Q: What is the target?

A: A thioredoxin family protein from Bacteroidota. The site combines helical surfaces with a short stretch of strand and neighbouring loops.

Q: Here is the target sequence: MNPNWQELKAVGELPEIVLKSAERPQILFKHSTRCSISTMALNRLMKLDYAFFAQADFYYLDLIAHRDVSAAIADTFDVHHESPQVVVVMNGEATYDASHMEINVAELMTETARNS

And the starting antibody Fv: VH: QVQLTESGPGLVAPSQSLSITCTVSGFSHPSSTVHWVRQPPGKGLEWLVVIYGVGFAFYNSALKSRLSISKDNSKSQVFLKMNSLQTDDTAMYYCARGNTMDYWGQGTTLTVSS VL: DIELTQSPATLSVTPGDSVSLSCRASQSIGTHLHWYQQKSHESPRLLIKYASELMSGIPSRFSGSGSGTDFTLSINSVETEDFGMYFCQQKYGLRATFGGGTKLEIK

Predicted structure:
């Protein structure tokens, strides 16, 4: 696992993510461990240039194991649930999301920087 | 489709507490995030508080000592309490849903008068 | 707290005029600024989110621009239903604030 990725396992972690999002981007990836599209998306994200994202926090969610957390993300950040999905949170709000084959490293980097 | 309805006491004496309820309906895609915003007669909008789906909240800094917010997700209700009411708390009180406040209730009038 | 200053306080125009409303932030807020319309005796309505994103159902004569500290709401060819109050609102960080509003009224 990339050393900057943190596993997101509990709904109770969301308040701290919101707090941190006022200081730096919080990037949440919802992974379905039984889905090849989700595995392909994860592999693309694992190739991120970590020098570029040195000031962002990255979270990995096993959404099959933690459906309650997946639902809480959709509710808290006002995004329609998809799987796989990446969500960028800034200032307590989802400023970008992408799902399925639309998950793209270059777009993620651009959209994270655009709303900083 | 999403509708918000505020309900409250209407008239309250100074030094008492306000308790108002926001009921959210429309089941397609309800965010549980709710804001409260007030508007004194003939004046602008003043943001009071946001509460998120998991129950944590952030308050207007100037009013934090008098405000508290809670929610009942099973009833899709959000409860705002304001203590130590004064006449300058007279206003229309709105609840609004979503991170960008894209859905607003019709408001409920609070008059603080002896 | 981040202060928003709206100008002018009142704009008197004839239907068909084009207008610009200003909102200035006390510090840079990126594009975390939203515009609301409030007609007499109505609740506010979100027109534009994130400085320039027009909400669904809002007429294309409305547009928004700006980033950082200076933001503009533009109305191309004002119609009679456009008269009312306009508020900007920021949420940079975890707490929101509104500007003081601009009243758009018939000349």
């Amino acid at each position: 696992m990339n050393p900057n990725w943190q596993e997101l396992k509990a709904v109770g972690e969301l308040p701290e993510i919101v707090l941190k999002s006022a200081e730096r981007p919080q990037i949440l990836f919802k992974h379905s461990t039984r889905c090849s599209i989700s595995t392909m998306a994860l592999n693309r994200l694992m190739k991120l240039d970590y020098a570029f994202f040195a000031q962002a926090d990255f979270y990995y969610l096993d959404l099959i194991a933690h459906r309650d957390v997946s639902a809480a993300i959709a509710d808290t950040f006002d995004v329609h649930h998809e799987s796989p999905q990446v969500v960028v949170v800034m200032n307590g709000e989802a400023t970008y999301d992408a799902s399925h084959m639309e998950i793209n490293v270059a777009e993620l980097m651009t959209e994270t920087a655009r709303n900083s | 489709q999403v509708q918000l309805t505020e309900s409250g006491p209407g008239l309250v004496a100074p030094s008492q507490s306000l308790s108002i309820t926001c009921t959210v309906s429309g089941f397609s895609h309800p965010s549980s995030t709710v804001h409260w915003v007030r508007q004194p007669p003939g004046k602008g909008l003043e943001w009071l508080v946001v509460i998120y789906g998991v129950g944590f909240a952030f308050y207007n800094s100037a009013l934090k000592s008098r405000l508290s917010i809670s929610k009942d997700n099973s009833k899709s209700q959000v409860f705002l309490k304001m203590n130590s009411l004064q006449t300058d708390d007279t206003a229309m009180y709105y609840c609004a849903r979503g991170n960008t406040m894209d859905y607003w209730g019709q408001g409920t009038t609070l008059t603080v008068s002896s | 707290d981040i202060e928003l200053t709206q100008s002018p306080a009142t704009l008197s125009v004839t239907p068909g005029d084009s207008v610009s409303l200003s909102c200035r932030a006390s510090q840079s807020i990126g594009t975390h600024l939203h515009w609301y319309q409030q007609k007499s005796h109505e609740s506010p309505r979100l027109l534009i989110k994130y400085a320039s994103e027009l909400m669904s159902g809002i007429p294309s004569r409305f547009s928004g621009s700006g980033s950082g500290t200076d933001f503009t709401l533009s109305i191309n060819s004002v119609e009679t239903e456009d008269f009312g109050m306009y508020f900007c609102q920021q949420k940079y960080g975890l707490r929101a604030t509104f500007g003081g509003g601009t009243k758009l009224e018939i000349k």

How do the two meet?

A: Every structure and binding effect here is computed rather than measured. Binder residues carry HC or LC, for heavy or light chain, and are numbered sequentially along each chain. The HC loops cover a hydrophobic target patch at P15, V18 and L19, and reach target D75 and T76. The LC loops gather around target N91, E93 and N115.

Q: The backbone of LC G93 hydrogen-bonds to target N91. How would you describe the impact of LC G93->Q on binding?

A: Strongly negative, most likely. The mutant has no reliable predicted pose. This CDR-L3 position may lack room for a side chain, or need glycine's flexibility.

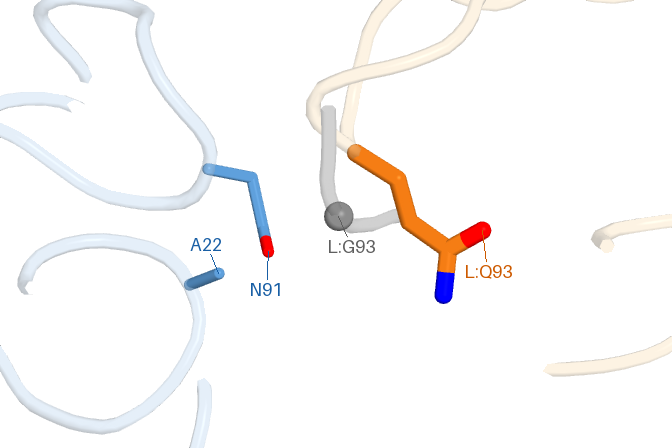
LC G93->Q, with the old residue in gray, the new one in orange, and target A22 and N91 in blue. Only one of the repeated predictions is pictured each time, with dashes for its possible hydrogen bonds; the text follows the consensus of the predictions, so the two can differ.

Q: In CDR-H3, HC N99 hydrogen-bonds to the backbone of target G92 and rests against target E93. What's the verdict on HC N99->Y?

A: Unfavourable, with much weaker predicted binding. No convincing complex emerges, perhaps because tyrosine is too large to replace a small amide so near the target's backbone.

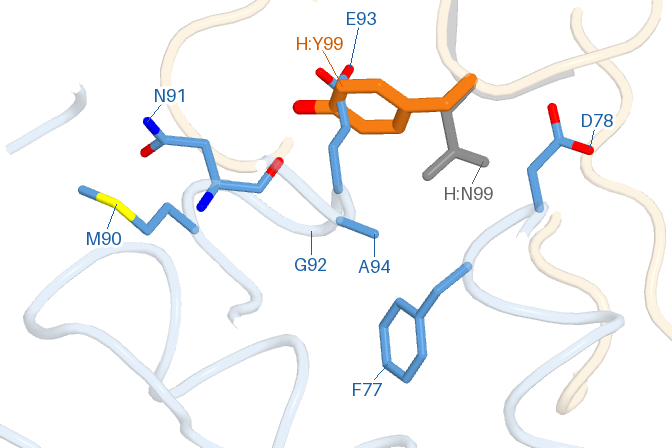
HC N99->Y, overlaid on the earlier pose, near target F77, G92 and E93.

Q: In CDR-H1, HC H29 grazes target H80, while HC S32 hydrogen-bonds to target D75 through both backbone and side chain. Evaluate the effect of HC H29->D / HC S32->A on affinity.

A: Predicted affinity decreases, so the starting design remains the incumbent. The new aspartate sits near the negative charge of target D75, which the alanine only brushes. Repulsion, lost hydrogen bonds or both could be responsible.

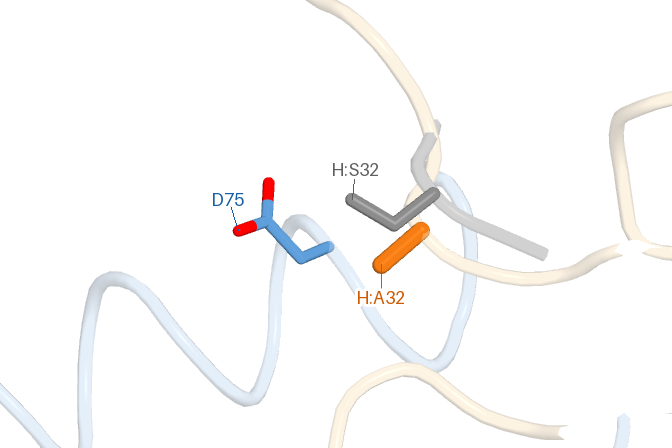
HC S32->A beside target D75.

Q: LC H32, in CDR-L1, lies against target N91 and hydrogen-bonds to it and to the backbone of target N115. Tell me if LC H32->F compromises binding.

A: It doesn't; it greatly strengthens predicted binding, and this mutant becomes the incumbent. Phenylalanine nestles against target M90, N91, T95 and N115, suggesting that broad nonpolar packing outweighs histidine's hydrogen bonds. Elsewhere, HC Y52 gains a hydrogen bond to the backbone of target G92, and LC E53 a salt bridge with target R114.

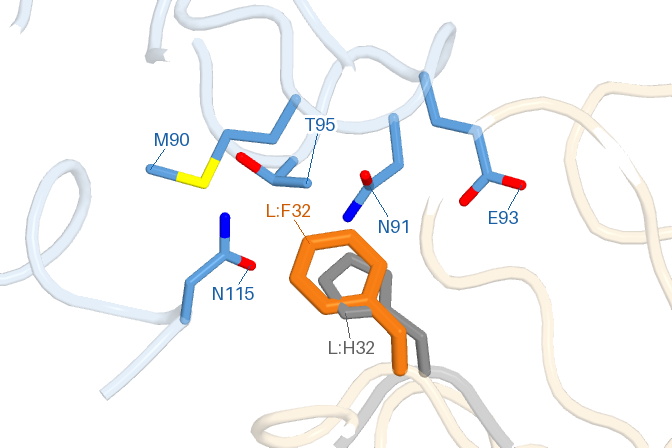
LC H32->F among target M90, N91, T95 and N115.

Q: LC Y92, in CDR-L3, makes only glancing contact with target N91. Which direction does affinity move with LC Y92->L?

A: Downward, in the prediction. Leucine makes the same faint contact, so the contacts don't explain the loss.

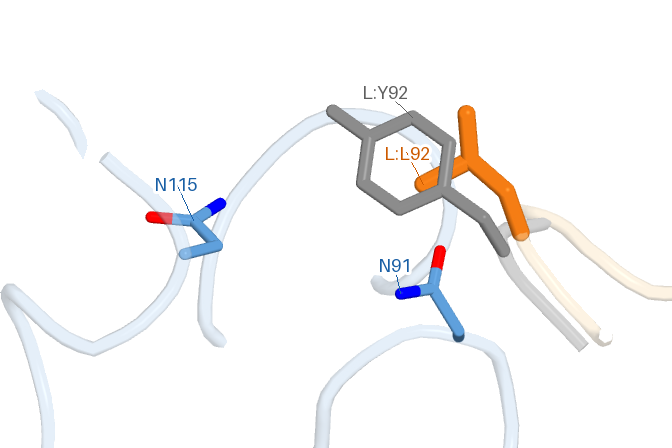
LC Y92->L near target N91 and N115.

Q: LC F32 sits against target M90, N91, T95 and N115. How would you describe the impact of LC F32->Y?

A: Negative, the prediction suggests. Tyrosine keeps the other contacts but loses target M90. Its added hydroxyl may prevent the ring from settling beside that nonpolar side chain.

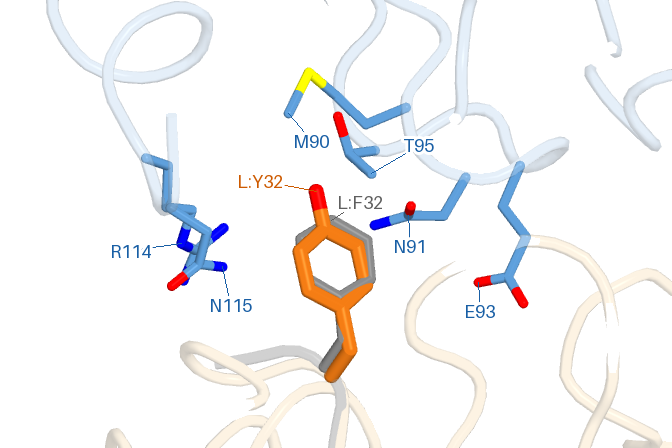
LC F32->Y with target M90, N91, T95 and N115.

Q: In CDR-H2, HC Y52 leans on target V18 and T76 and hydrogen-bonds to the backbone of target G92. What's the verdict on HC Y52->I?

A: Unfavourable, with weaker binding expected. Isoleucine scarcely reaches target T76 and G92, probably because it is shorter, and it has no hydroxyl for the hydrogen bond. Other contacts shift too, with HC N99 leaving target F77 and LC L94 leaving target V18.

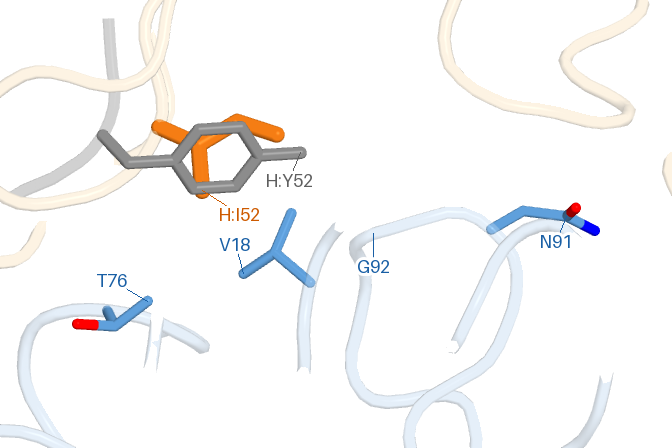
HC Y52->I near target V18, T76 and G92.

Q: The backbone of HC S32 hydrogen-bonds to target D75, HC F56 covers target P15 and V18, and LC T31 skims target R114. Evaluate the effect of HC S32->G / HC F56->L / LC T31->D on affinity.

A: Computed affinity increases, and all three mutations enter the incumbent. The aspartate forms a salt bridge with target R114, and the leucine extends its packing to target L19. The glycine only brushes target D75 and T76, while HC T33 and HC Y52 lose hydrogen bonds and HC S31 gains one. Charge pairing and a better hydrophobic fit are both plausible, but no single mutation can take the credit.

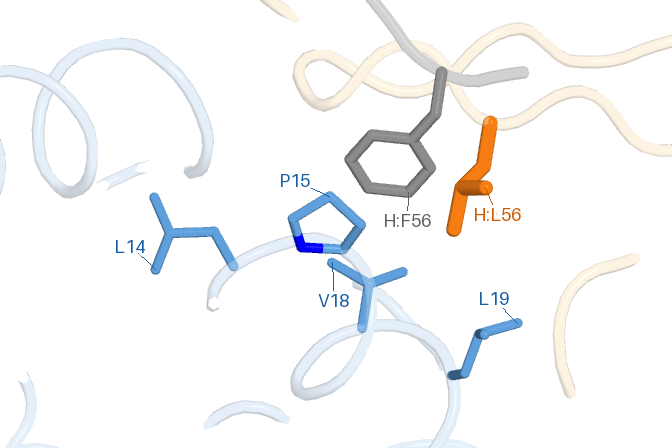
HC F56->L beside target L14, P15, V18 and L19.

Q: HC V54 contacts target L14, P15, V18 and T76. LC K91 forms a salt bridge with target E93 and hydrogen-bonds to the backbone of target N91. Tell me if HC V54->L / LC K91->E compromises binding.

A: Yes, predicted binding is severely compromised, and the pose becomes uncertain. Placing a negative charge opposite target E93 is a likely cause, although the larger leucine may also crowd its patch.

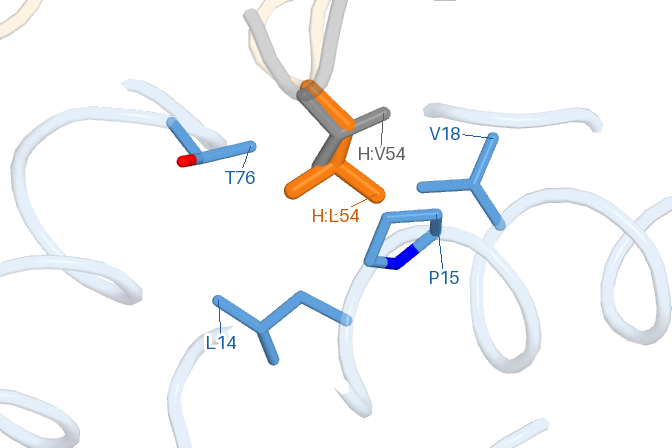
HC V54->L, overlaid on the earlier pose, with target L14, P15, V18 and T76.

Q: HC P30, in CDR-H1, just reaches target D75. Which direction does affinity move with HC P30->T?

A: Downward, as modelled, so the incumbent keeps proline. Threonine does gain a hydrogen bond to target D75, which leaves the decline unexplained by its contacts.

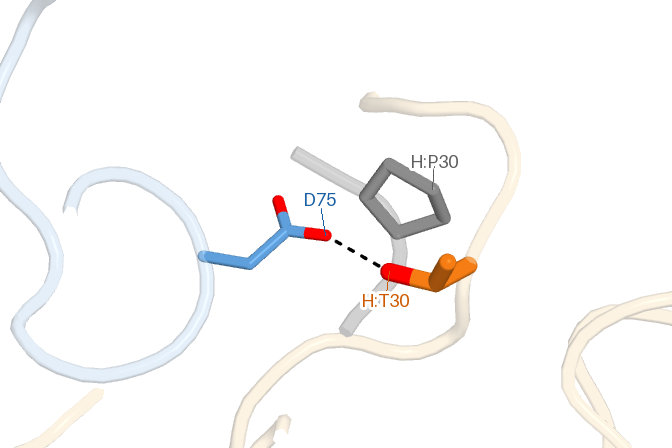
HC P30->T beside target D75, with the earlier binder overlaid on the new pose.

Q: HC P30 lightly touches target D75, and HC F58, in CDR-H2, lightly touches target L19. How would you describe the impact of HC P30->T / HC F58->I?

A: Positive, by prediction, and this mutant is the new incumbent. Threonine again hydrogen-bonds to target D75, while isoleucine still only grazes target L19. Since threonine alone fares worse, HC F58->I appears to make the difference, by itself or in combination. The effect may be indirect: HC G32 and HC T33 gain hydrogen bonds to target D75 and T76, respectively, and HC Y52 returns to target V18, though HC S31 loses its bonds to target D75.

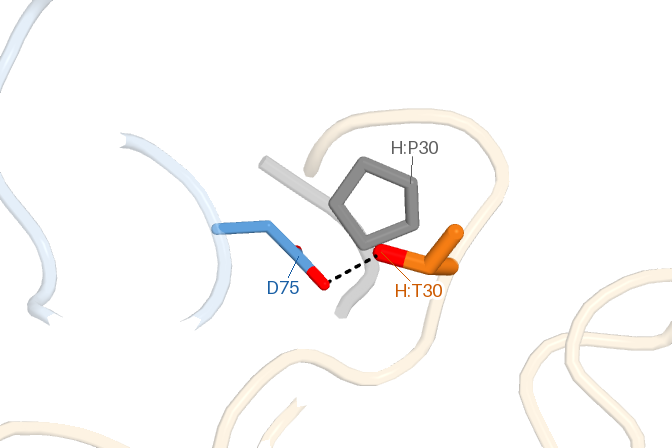
HC P30->T in the double mutant beside target D75, with the earlier binder overlaid on the new pose.

Q: HC L56 lies across target P15, V18 and L19. In CDR-L2, LC Y50 hydrogen-bonds to target E93 and rests on target T95. What's the verdict on HC L56->M / LC Y50->D?

A: Unfavourable, with far weaker computed binding and no dependable pose. Aspartate probably gives up the ring's packing and repels target E93, but methionine's share can't be separated out.

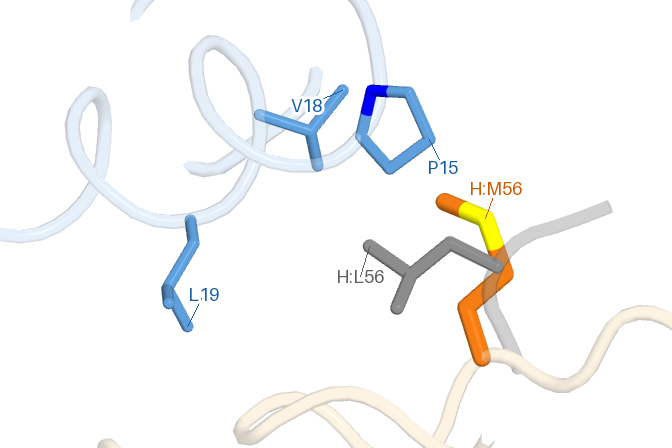
HC L56->M near target P15, V18 and L19.

Q: The backbone of HC G32 hydrogen-bonds to target D75, and LC D31 lies against target R114 in a salt bridge. Evaluate the effect of HC G32->F / LC D31->E on affinity.

A: Predicted affinity decreases sharply, and the binder can't be placed with confidence. Glutamate preserves the charge, so crowding by phenylalanine seems the likelier cause, though the longer acid could also disturb the salt bridge.

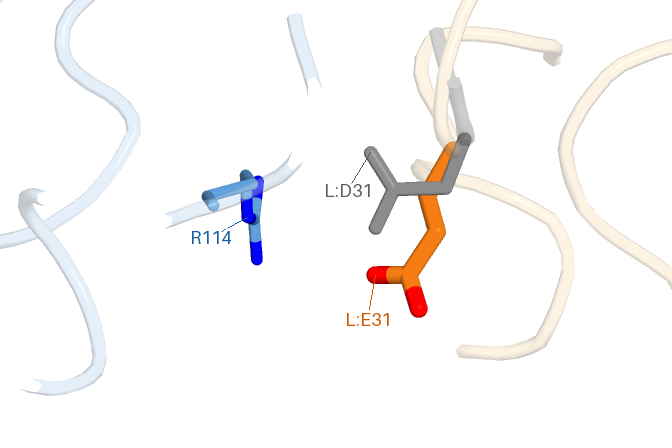
LC D31->E, overlaid on the earlier pose, beside target R114.

Q: HC T30 hydrogen-bonds to target D75, and LC Y92 brushes target N91. Tell me if HC T30->I / LC Y92->F compromises binding.

A: No, predicted binding is about the same, and the incumbent stays. Isoleucine only grazes target D75, and phenylalanine skims target N91 and N115. Neither hydroxyl seems essential, unless the two effects cancel.

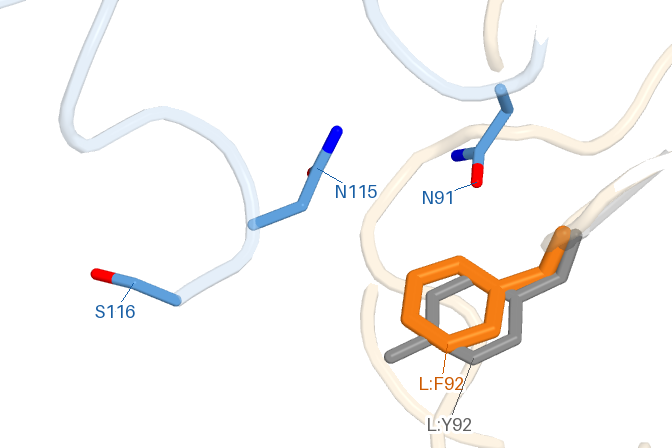
LC Y92->F near target N91, N115 and S116.

Q: HC V54 contacts target L14, P15 and T76, with a backbone hydrogen bond to that threonine. LC Y50 and LC K91 both engage target E93, and reach target T95 and N91, respectively. Which direction does affinity move with HC V54->Y / LC Y50->K / LC K91->H?

A: Steeply downward, in the prediction, with no trustworthy pose. Target E93 has both of those partners replaced, and tyrosine may be too bulky for valine's place. Any of the three could contribute.

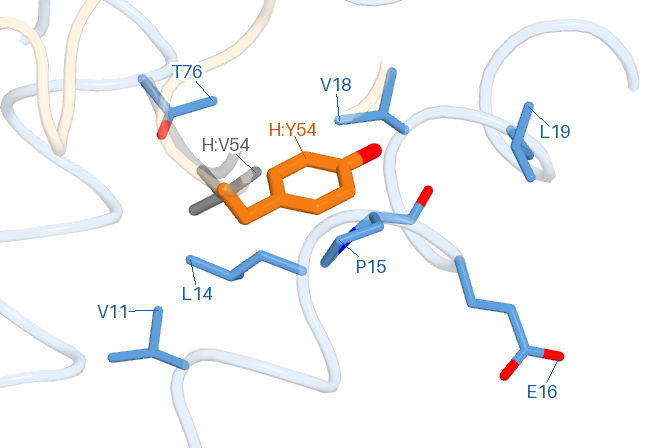
HC V54->Y, overlaid on the earlier pose, among target L14, P15, V18 and T76.

Q: Which design comes out best overall?

A: The one carrying HC P30->T / HC S32->G / HC F56->L / HC F58->I / LC T31->D / LC H32->F. It is predicted to bind far better than the starting design, with a confidently modelled interface.

Its sequence is: VH: QVQLTESGPGLVAPSQSLSITCTVSGFSHTSGTVHWVRQPPGKGLEWLVVIYGVGLAIYNSALKSRLSISKDNSKSQVFLKMNSLQTDDTAMYYCARGNTMDYWGQGTTLTVSS VL: DIELTQSPATLSVTPGDSVSLSCRASQSIGDFLHWYQQKSHESPRLLIKYASELMSGIPSRFSGSGSGTDFTLSINSVETEDFGMYFCQQKYGLRATFGGGTKLEIK

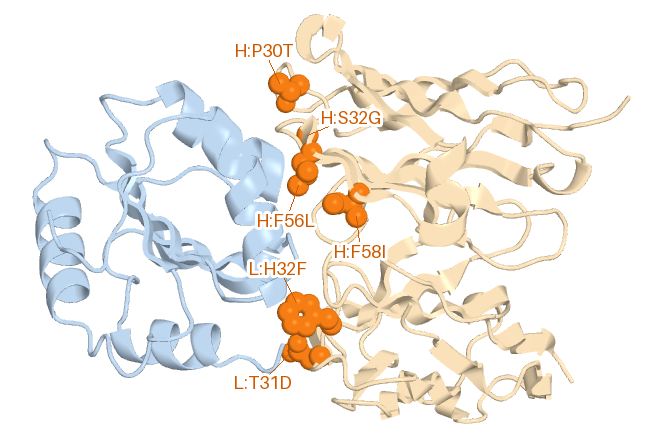
The final complex, with the target in pale blue, the binder in pale orange and the mutated side chains as orange spheres.

Q: What does this target want from a binder?

A: The predictions most clearly favour a nonpolar ring at LC 32, against target M90, N91 and T95, with phenylalanine ahead of histidine and tyrosine. They also favour keeping LC Y50 and the positive LC K91 beside target E93, glycine at LC 93 and a small amide at HC 99. An aspartate at LC 31 suits target R114, though its benefit isn't isolated.

On the helical patch, the favoured set is aromatic HC Y52 with aliphatic HC V54, HC L56 and LC L94, and isoleucine nearby at HC 58. A small residue at HC 32 and an aromatic one at LC 92 also seem preferable.

The predictions argue against added bulk at LC 93 and HC 99. Less directly, from combined mutations, they discourage bulk at HC 32 and HC 54, and new acids facing target D75 or E93. An extra hydrogen bond alone doesn't guarantee better predicted binding.